# A helical minibinder against a Bacillales DUF3243 protein

The surface that the binder covered on its target, a DUF3243 domain-containing protein from Bacillales, was built mostly from helices. It combined aromatic and aliphatic side chains with several lysines and a loop bearing both positive and negative charge.

Target sequence: MEHTNGSAETNSKVENKLENMGSEKKDEILSSFEGFKDYLGGKVSLGKKMGLNEEQLANAAQKVGDYLAKKEEPRNREEKLLQELWKSGNEEEQHALSHLLVKLVG

Starting binder, 83 residues: SRAFRHILLFLFKFLEAFSYVLDEILRGKYREIARRARARGEGVDPDLREEFERYMREADEEKRKAMRAVELAFEDDEAEARQ

Predicted structure:
């Protein structure tokens, strides 16, 4: 009960890999995002150890949002919608979103 | 879905830009810490130095991974658009 037949387990692993081959690209994209998010969270933690506080981090994030909304040319309608969403908020709303983005990574 | 990929792409771009700005902020803070340590005749805390150096060393690699994810999402988006 505590372990399976090695031959049956090996065949099952091969069949699972074959069934999942079509989804490997999607998993790679999601894994890269999670890895990058974790890496950025480590930088936030290091910054806090060196004397940064959350408000300073949120202010930096807000300036990035402002920059991207002004300077980044949208490549499609969805990116334009996201830029317009940022622009539709007042400074308080943009600042609150910036705090959420810092918390997302931190 | 195509909309989900574009939201994810925008989030990647935002996080990449934030990482770049944060790198510069971290370098400035580290230089200040190192300057103060030298004024006391000391070195920077070895654990802090190693952690800082590790993140700065890995910065380009992680940005490359994020760029690759963006490229893959655009390849899928173009394939969908042709349908």
């Amino acid at each position: 009960m505590e372990h399976t037949n090695g031959s049956a387990e090996t065949n099952s692993k091969v069949e699972n890999k074959l069934e999942n081959m079509g989804s490997e690209k999607k998993d790679e994209i999601l894994s890269s995002f999670e890895g990058f998010k974790d890496y950025l969270g480590g930088k936030v933690s290091l910054g806090k150890k060196m004397g940064l506080n959350e408000e300073q981090l949120a202010n930096a994030a807000q300036k990035v949002g402002d920059y991207l909304a002004k300077k980044e040319e949208p490549r499609n309608r969805e990116e334009k919608l996201l830029q317009e969403l940022w622009k539709s908020g007042n400074e308080e709303e943009q600042h609150a979103l910036s705090h959420l983005l810092v918390k997302l990574v931190g | 879905s195509r909309a989900f990929r574009h939201i994810l792409l925008f989030l990647f771009k935002f996080l990449e830009a934030f990482s770049y700005v944060l790198d510069e902020i971290l370098r400035g803070k580290y230089r200040e810490i190192a300057r103060r340590a030298r004024a006391r005749g000391e070195g920077v805390d070895p654990d802090l130095r190693e952690e800082f150096e590790r993140y700065m060393r890995e910065a380009d690699e992680e940005k490359r991974k994020a760029m690759r994810a963006v490229e893959l999402a655009f390849e899928d988006d173009e394939a969908e658009a042709r349908q």

Binder helix 1 lay across target residues including F33, F36, V64 and L82. Binder helix 2 ran past the target's L46 and Y39 toward its K25 and R75. Every structure and binding outcome here was predicted by computation, and none was measured. Each design was made from the best one so far, the incumbent, and compared with it.

## Along helix 1

The first design carried the binder swap F14->N and underperformed the start in silico. The phenylalanine had nestled among the target's A61, V64, G65, L68 and L101, whereas asparagine reached only L68. A small polar amide was probably a poor substitute for a ring in this nonpolar hollow.

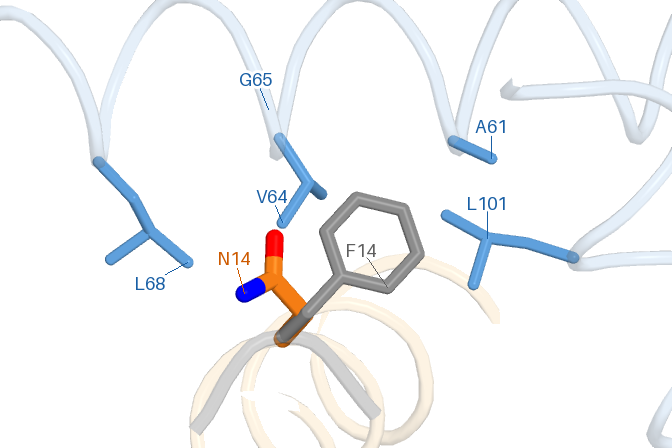
Binder swap F14->N, with the old side chain in gray, the new one in orange, and target residues A61, V64, G65, L68 and L101 in blue. Throughout, dashed lines are the polar contacts of just the one model drawn; a bond that most other predictions lack is treated as absent in the text.

With I33->K, computed binding stayed about level, and the start remained the incumbent. Both side chains rested against target M50. Lysine has a hydrocarbon stem beneath its charged tip, which may have served in place of isoleucine.

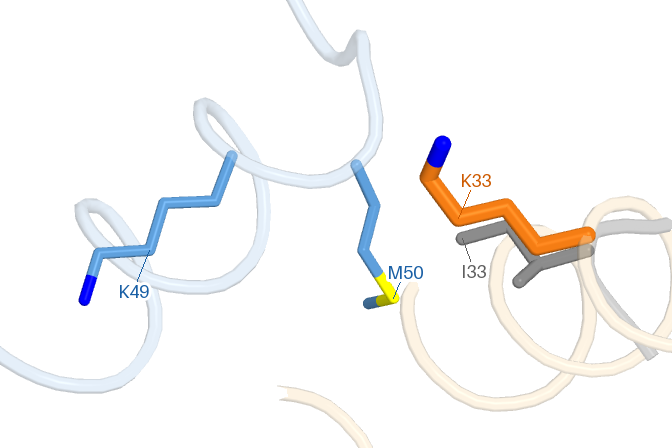
Binder swap I33->K beside target K49 and M50.

## The middle of both helices

The combination R2->H + A17->G + V21->I + Y55->I performed much like the incumbent in silico. Binder position 2 had no lasting contact with the target in either form, and position 17 only grazed it. The larger I21 added target A60 to the existing contact with V64. Binder I55 gave up the tyrosine's backbone hydrogen bond with target Y39 and lay against K43 and L46. The swaps may each have mattered little, or their effects may have cancelled.

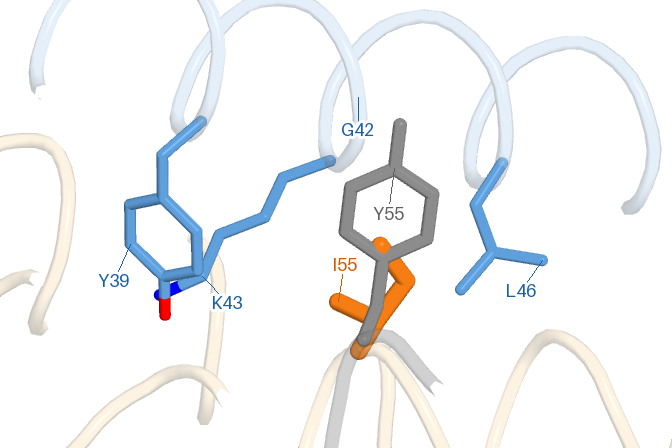
Binder swap Y55->I with target Y39, G42, K43 and L46.

On its own, Y55->Q left computed binding essentially unchanged. Tyrosine had covered target Y39, G42 and K43; glutamine instead touched L46 and made a backbone hydrogen bond with K43, while binder S19 lost its bond to that lysine. An aromatic ring was apparently dispensable here.

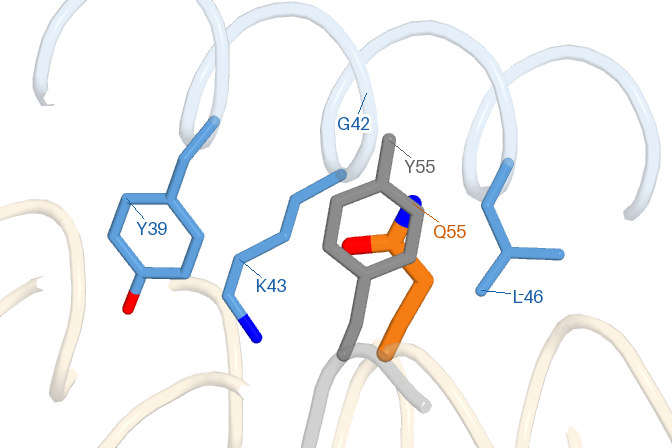
Binder swap Y55->Q with target Y39, G42, K43 and L46.

The design with L11->F + F12->L + F14->H + S19->M underperformed in silico by a wide margin. In the incumbent, binder L11 and F12 had met target F33, F12 had also met F36, F14 had filled its hollow, and S19 had hydrogen-bonded to target K43. The variant could not be placed reliably on the target, so its contacts were unknown. Losing F14 was a plausible contributor, given the asparagine result, but no swap could be singled out.

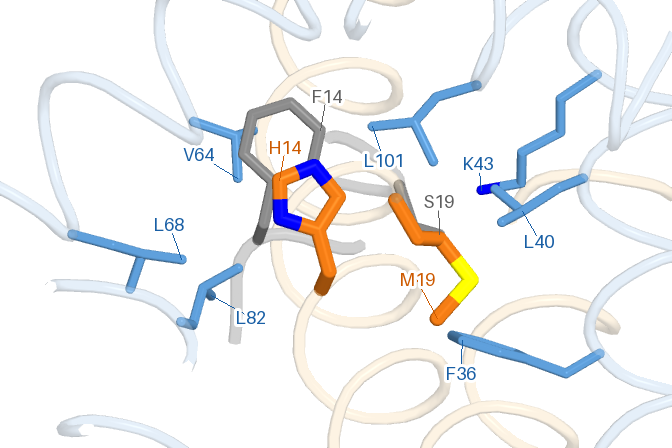
Binder swaps F14->H + S19->M with target F36, L40, K43, V64, L68, L82 and L101.

Computed binding held roughly steady with H6->R + F10->R + Y55->Q + A59->S. Binder R6 formed a salt bridge with target E78 in place of the histidine's hydrogen bonds to N76 and E78. Binder R10 kept the contact with target L82 and added E79. On helix 2, Q55 touched target L46, and S59 hydrogen-bonded to target Y39 and K43. These chemically reasonable pairings brought no net gain, and the swaps were not kept.

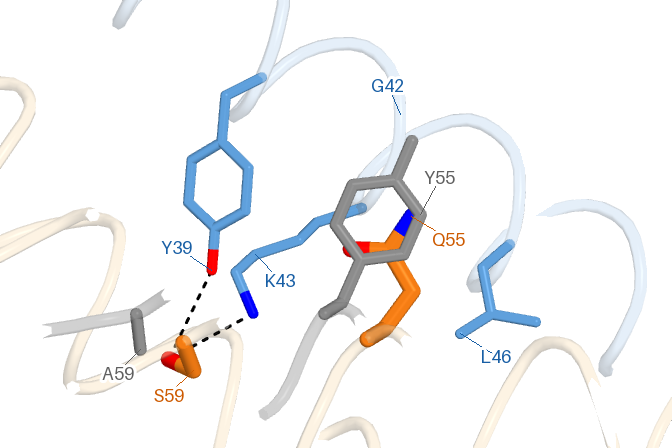
Binder swaps Y55->Q + A59->S near target Y39, G42, K43 and L46.

## Where the binder's two ends meet the target

The swap D76->I outperformed the start in silico, making this design the incumbent. Aspartate had formed a salt bridge with target K25, while isoleucine lay against both K25 and K26. Exposed salt bridges often contribute little because water competes for the charges, so covering the lysine stems may have been worth more. Contacts also shifted elsewhere, including a new salt bridge from binder K13 to target E79.

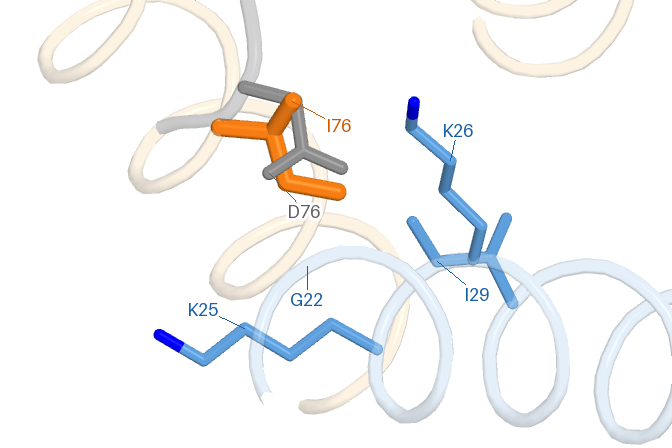
Binder swap D76->I with target G22, K25, K26 and I29.

When H6->F + E62->K + A73->L + I76->V was applied, computed binding went down. Binder F6 touched target L81, giving up the histidine's contact with N76 and hydrogen bond to E78. Binder K62 kept target Y39 but lost F36, and the shorter V76 kept target K25 but lost K26. Although binder L73 gained a firmer contact with target I29, binder I7 slipped off E78 and L82. Any of these losses could have contributed.

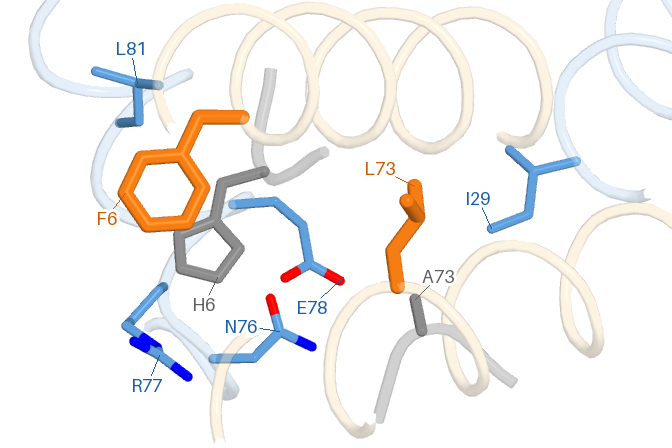
Binder swaps H6->F + A73->L with target I29, N76, R77, E78 and L81.

The L9->R design underperformed in silico. Leucine had made no persistent target contact. Arginine formed a salt bridge with target E79 but also approached the positive R75, and binder K13 lost its own bridge to E79. The swap may therefore have traded one ion pair for another while adding repulsion.

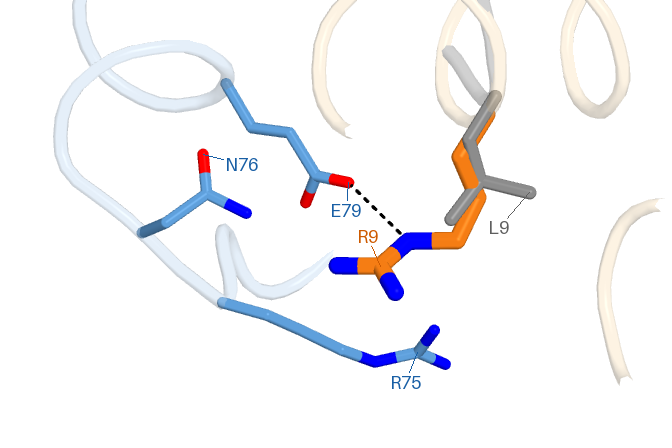
Binder swap L9->R near target R75, N76 and E79.

## The target's helical face from K25 to L46

After E58->G, computed binding went down. Glutamate had only brushed target Y39, and glycine made no regular contact, so the direct loss explained little. Glycine's flexibility may have loosened helix 2. Farther away, binder I76 parted from target K26, and binder F18 from target V64.

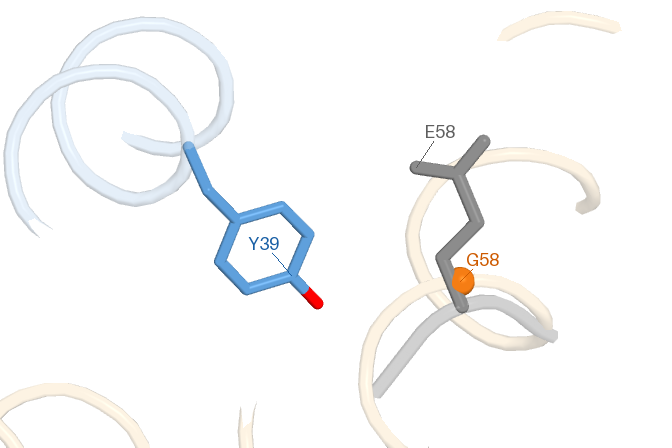
Binder swap E58->G beside target Y39.

The swap L15->I sent computed binding sharply down. Both isomers touched target F33, F36 and L40, so the local contacts did not explain the drop. Isoleucine branches closer to the backbone and may have altered how helix 1 was seated, consistent with binder I7 losing target L82.

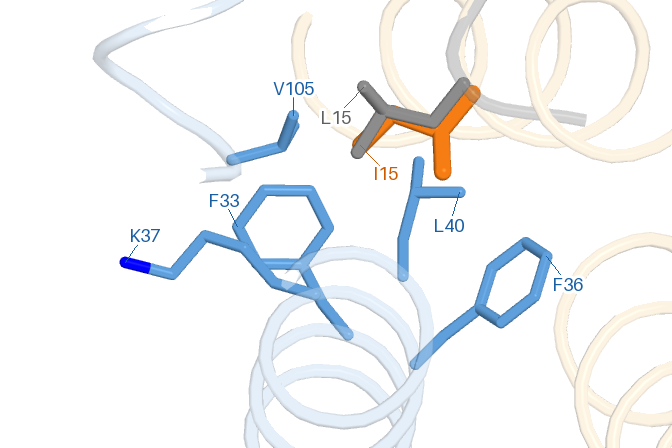
Binder swap L15->I among target F33, F36, K37, L40 and V105.

A design carrying L72->E underperformed the incumbent in silico. The binder's leucine had lain against target K25, E28 and I29, and glutamate held none of these contacts. Although K25 offered an opposite charge, the loss of nonpolar surface and the nearby acidic E28 probably counted for more.

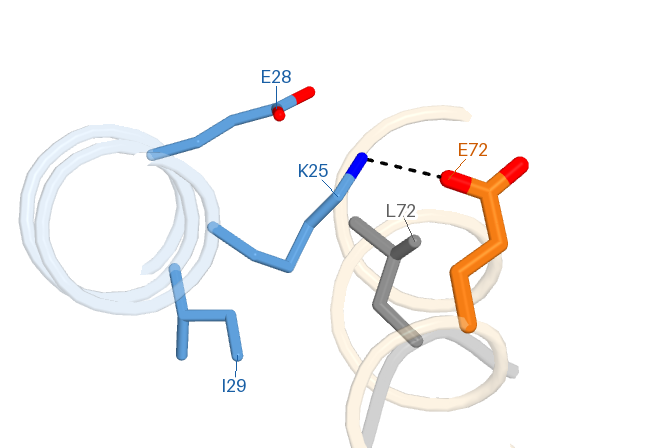
Binder swap L72->E with target K25, E28 and I29.

Computed binding went down with Y55->W. Tryptophan still covered target Y39, G42 and L46, but lacked the contact with K43 and the backbone hydrogen bond with Y39. The earlier designs with isoleucine or glutamine here had shed that bond at no evident cost, so the bulk of the indole ring seemed the likelier problem.

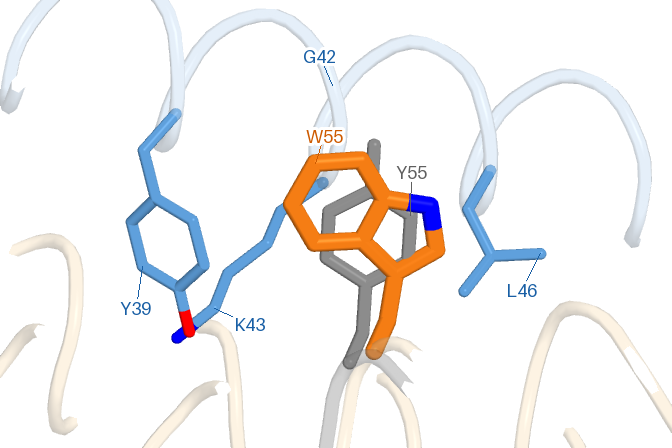
Binder swap Y55->W with target Y39, G42, K43 and L46.

## The target's R75 loop and the adjoining helix

With F74->D, the design outperformed in silico by a large margin and became the incumbent, retaining I76. Phenylalanine had leaned on target R75, whereas aspartate formed a salt bridge with it, suggesting that this loop preferred a complementary charge. Binder H6 also regained a hydrogen bond to target N76. Removing an aspartate had helped at binder position 76 and adding one helped here, so the worth of a salt bridge appeared to depend on its setting.

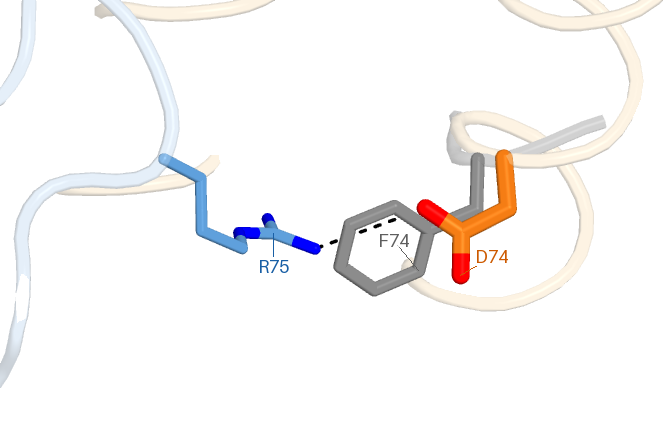
Binder swap F74->D beside target R75.

The swap I7->N drove computed binding far down. Isoleucine had sat against target E78 and L82, while asparagine merely skimmed E78, and binder A3 lost its contact with E78 too. This part of helix 1 probably relied on a nonpolar side chain to anchor it against target L82.

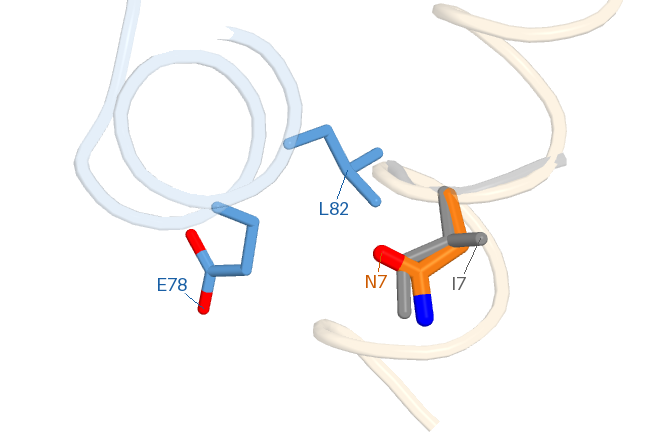
Binder swap I7->N with target E78 and L82.

## The rim of the interface

The combination L9->R + E16->I + I25->M + A73->I outperformed the incumbent in silico and replaced it. Binder I16 offered target F36 a nonpolar partner in place of an acid. Binder M25 extended beyond target L52 to Q56 and A60, and binder I73 settled against target I29, which alanine had hardly reached. Binder R9 again paired with target E79 near R75. Because L9->R alone had lowered computed binding in an earlier incumbent, the added nonpolar contact may have driven the gain, but the individual contributions were not separated.

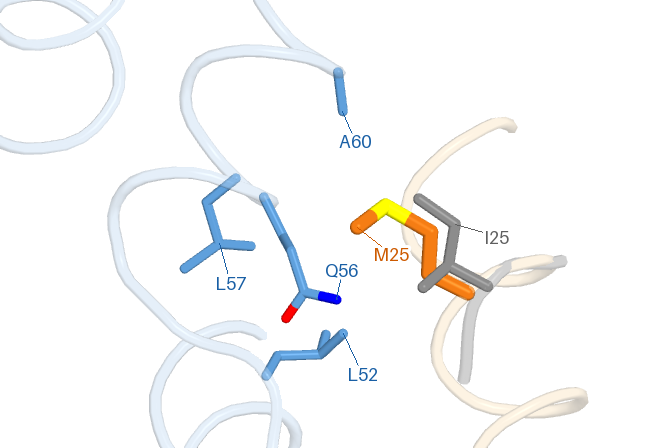
Binder swap I25->M with target L52, Q56, L57 and A60.

## The whole interface

This last design was the best overall and far outperformed the start in silico. It carried L9->R + E16->I + I25->M + A73->I + F74->D + D76->I.

Final binder: SRAFRHILRFLFKFLIAFSYVLDEMLRGKYREIARRARARGEGVDPDLREEFERYMREADEEKRKAMRAVELIDEIDEAEARQ

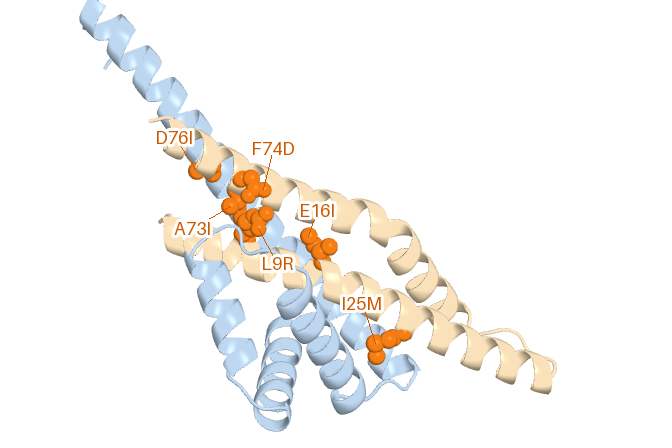
The final complex, with the target in pale blue, the binder in pale orange, and side chains that differ from the start as orange spheres.

The predictions favored a nonpolar face on binder helix 1: I7 against target L82, F14 in the hollow around target V64 and L101, and leucine at position 15 against target F33, F36 and L40. On helix 2 they favored nonpolar L72 and I76 along the target's K25 to I29 stretch, with D74 opposite target R75. Binder I16, M25 and I73 were favored only as a group that included R9. Binder position 33 tolerated lysine, and position 55 tolerated glutamine.

The predictions disfavored asparagine at binder positions 7 and 14, isoleucine at 15, tryptophan at 55, glycine at 58, glutamate at 72, and arginine introduced alone at 9. Overall, they favored closely fitting nonpolar side chains on the target's helices and a negative charge facing its loop arginine.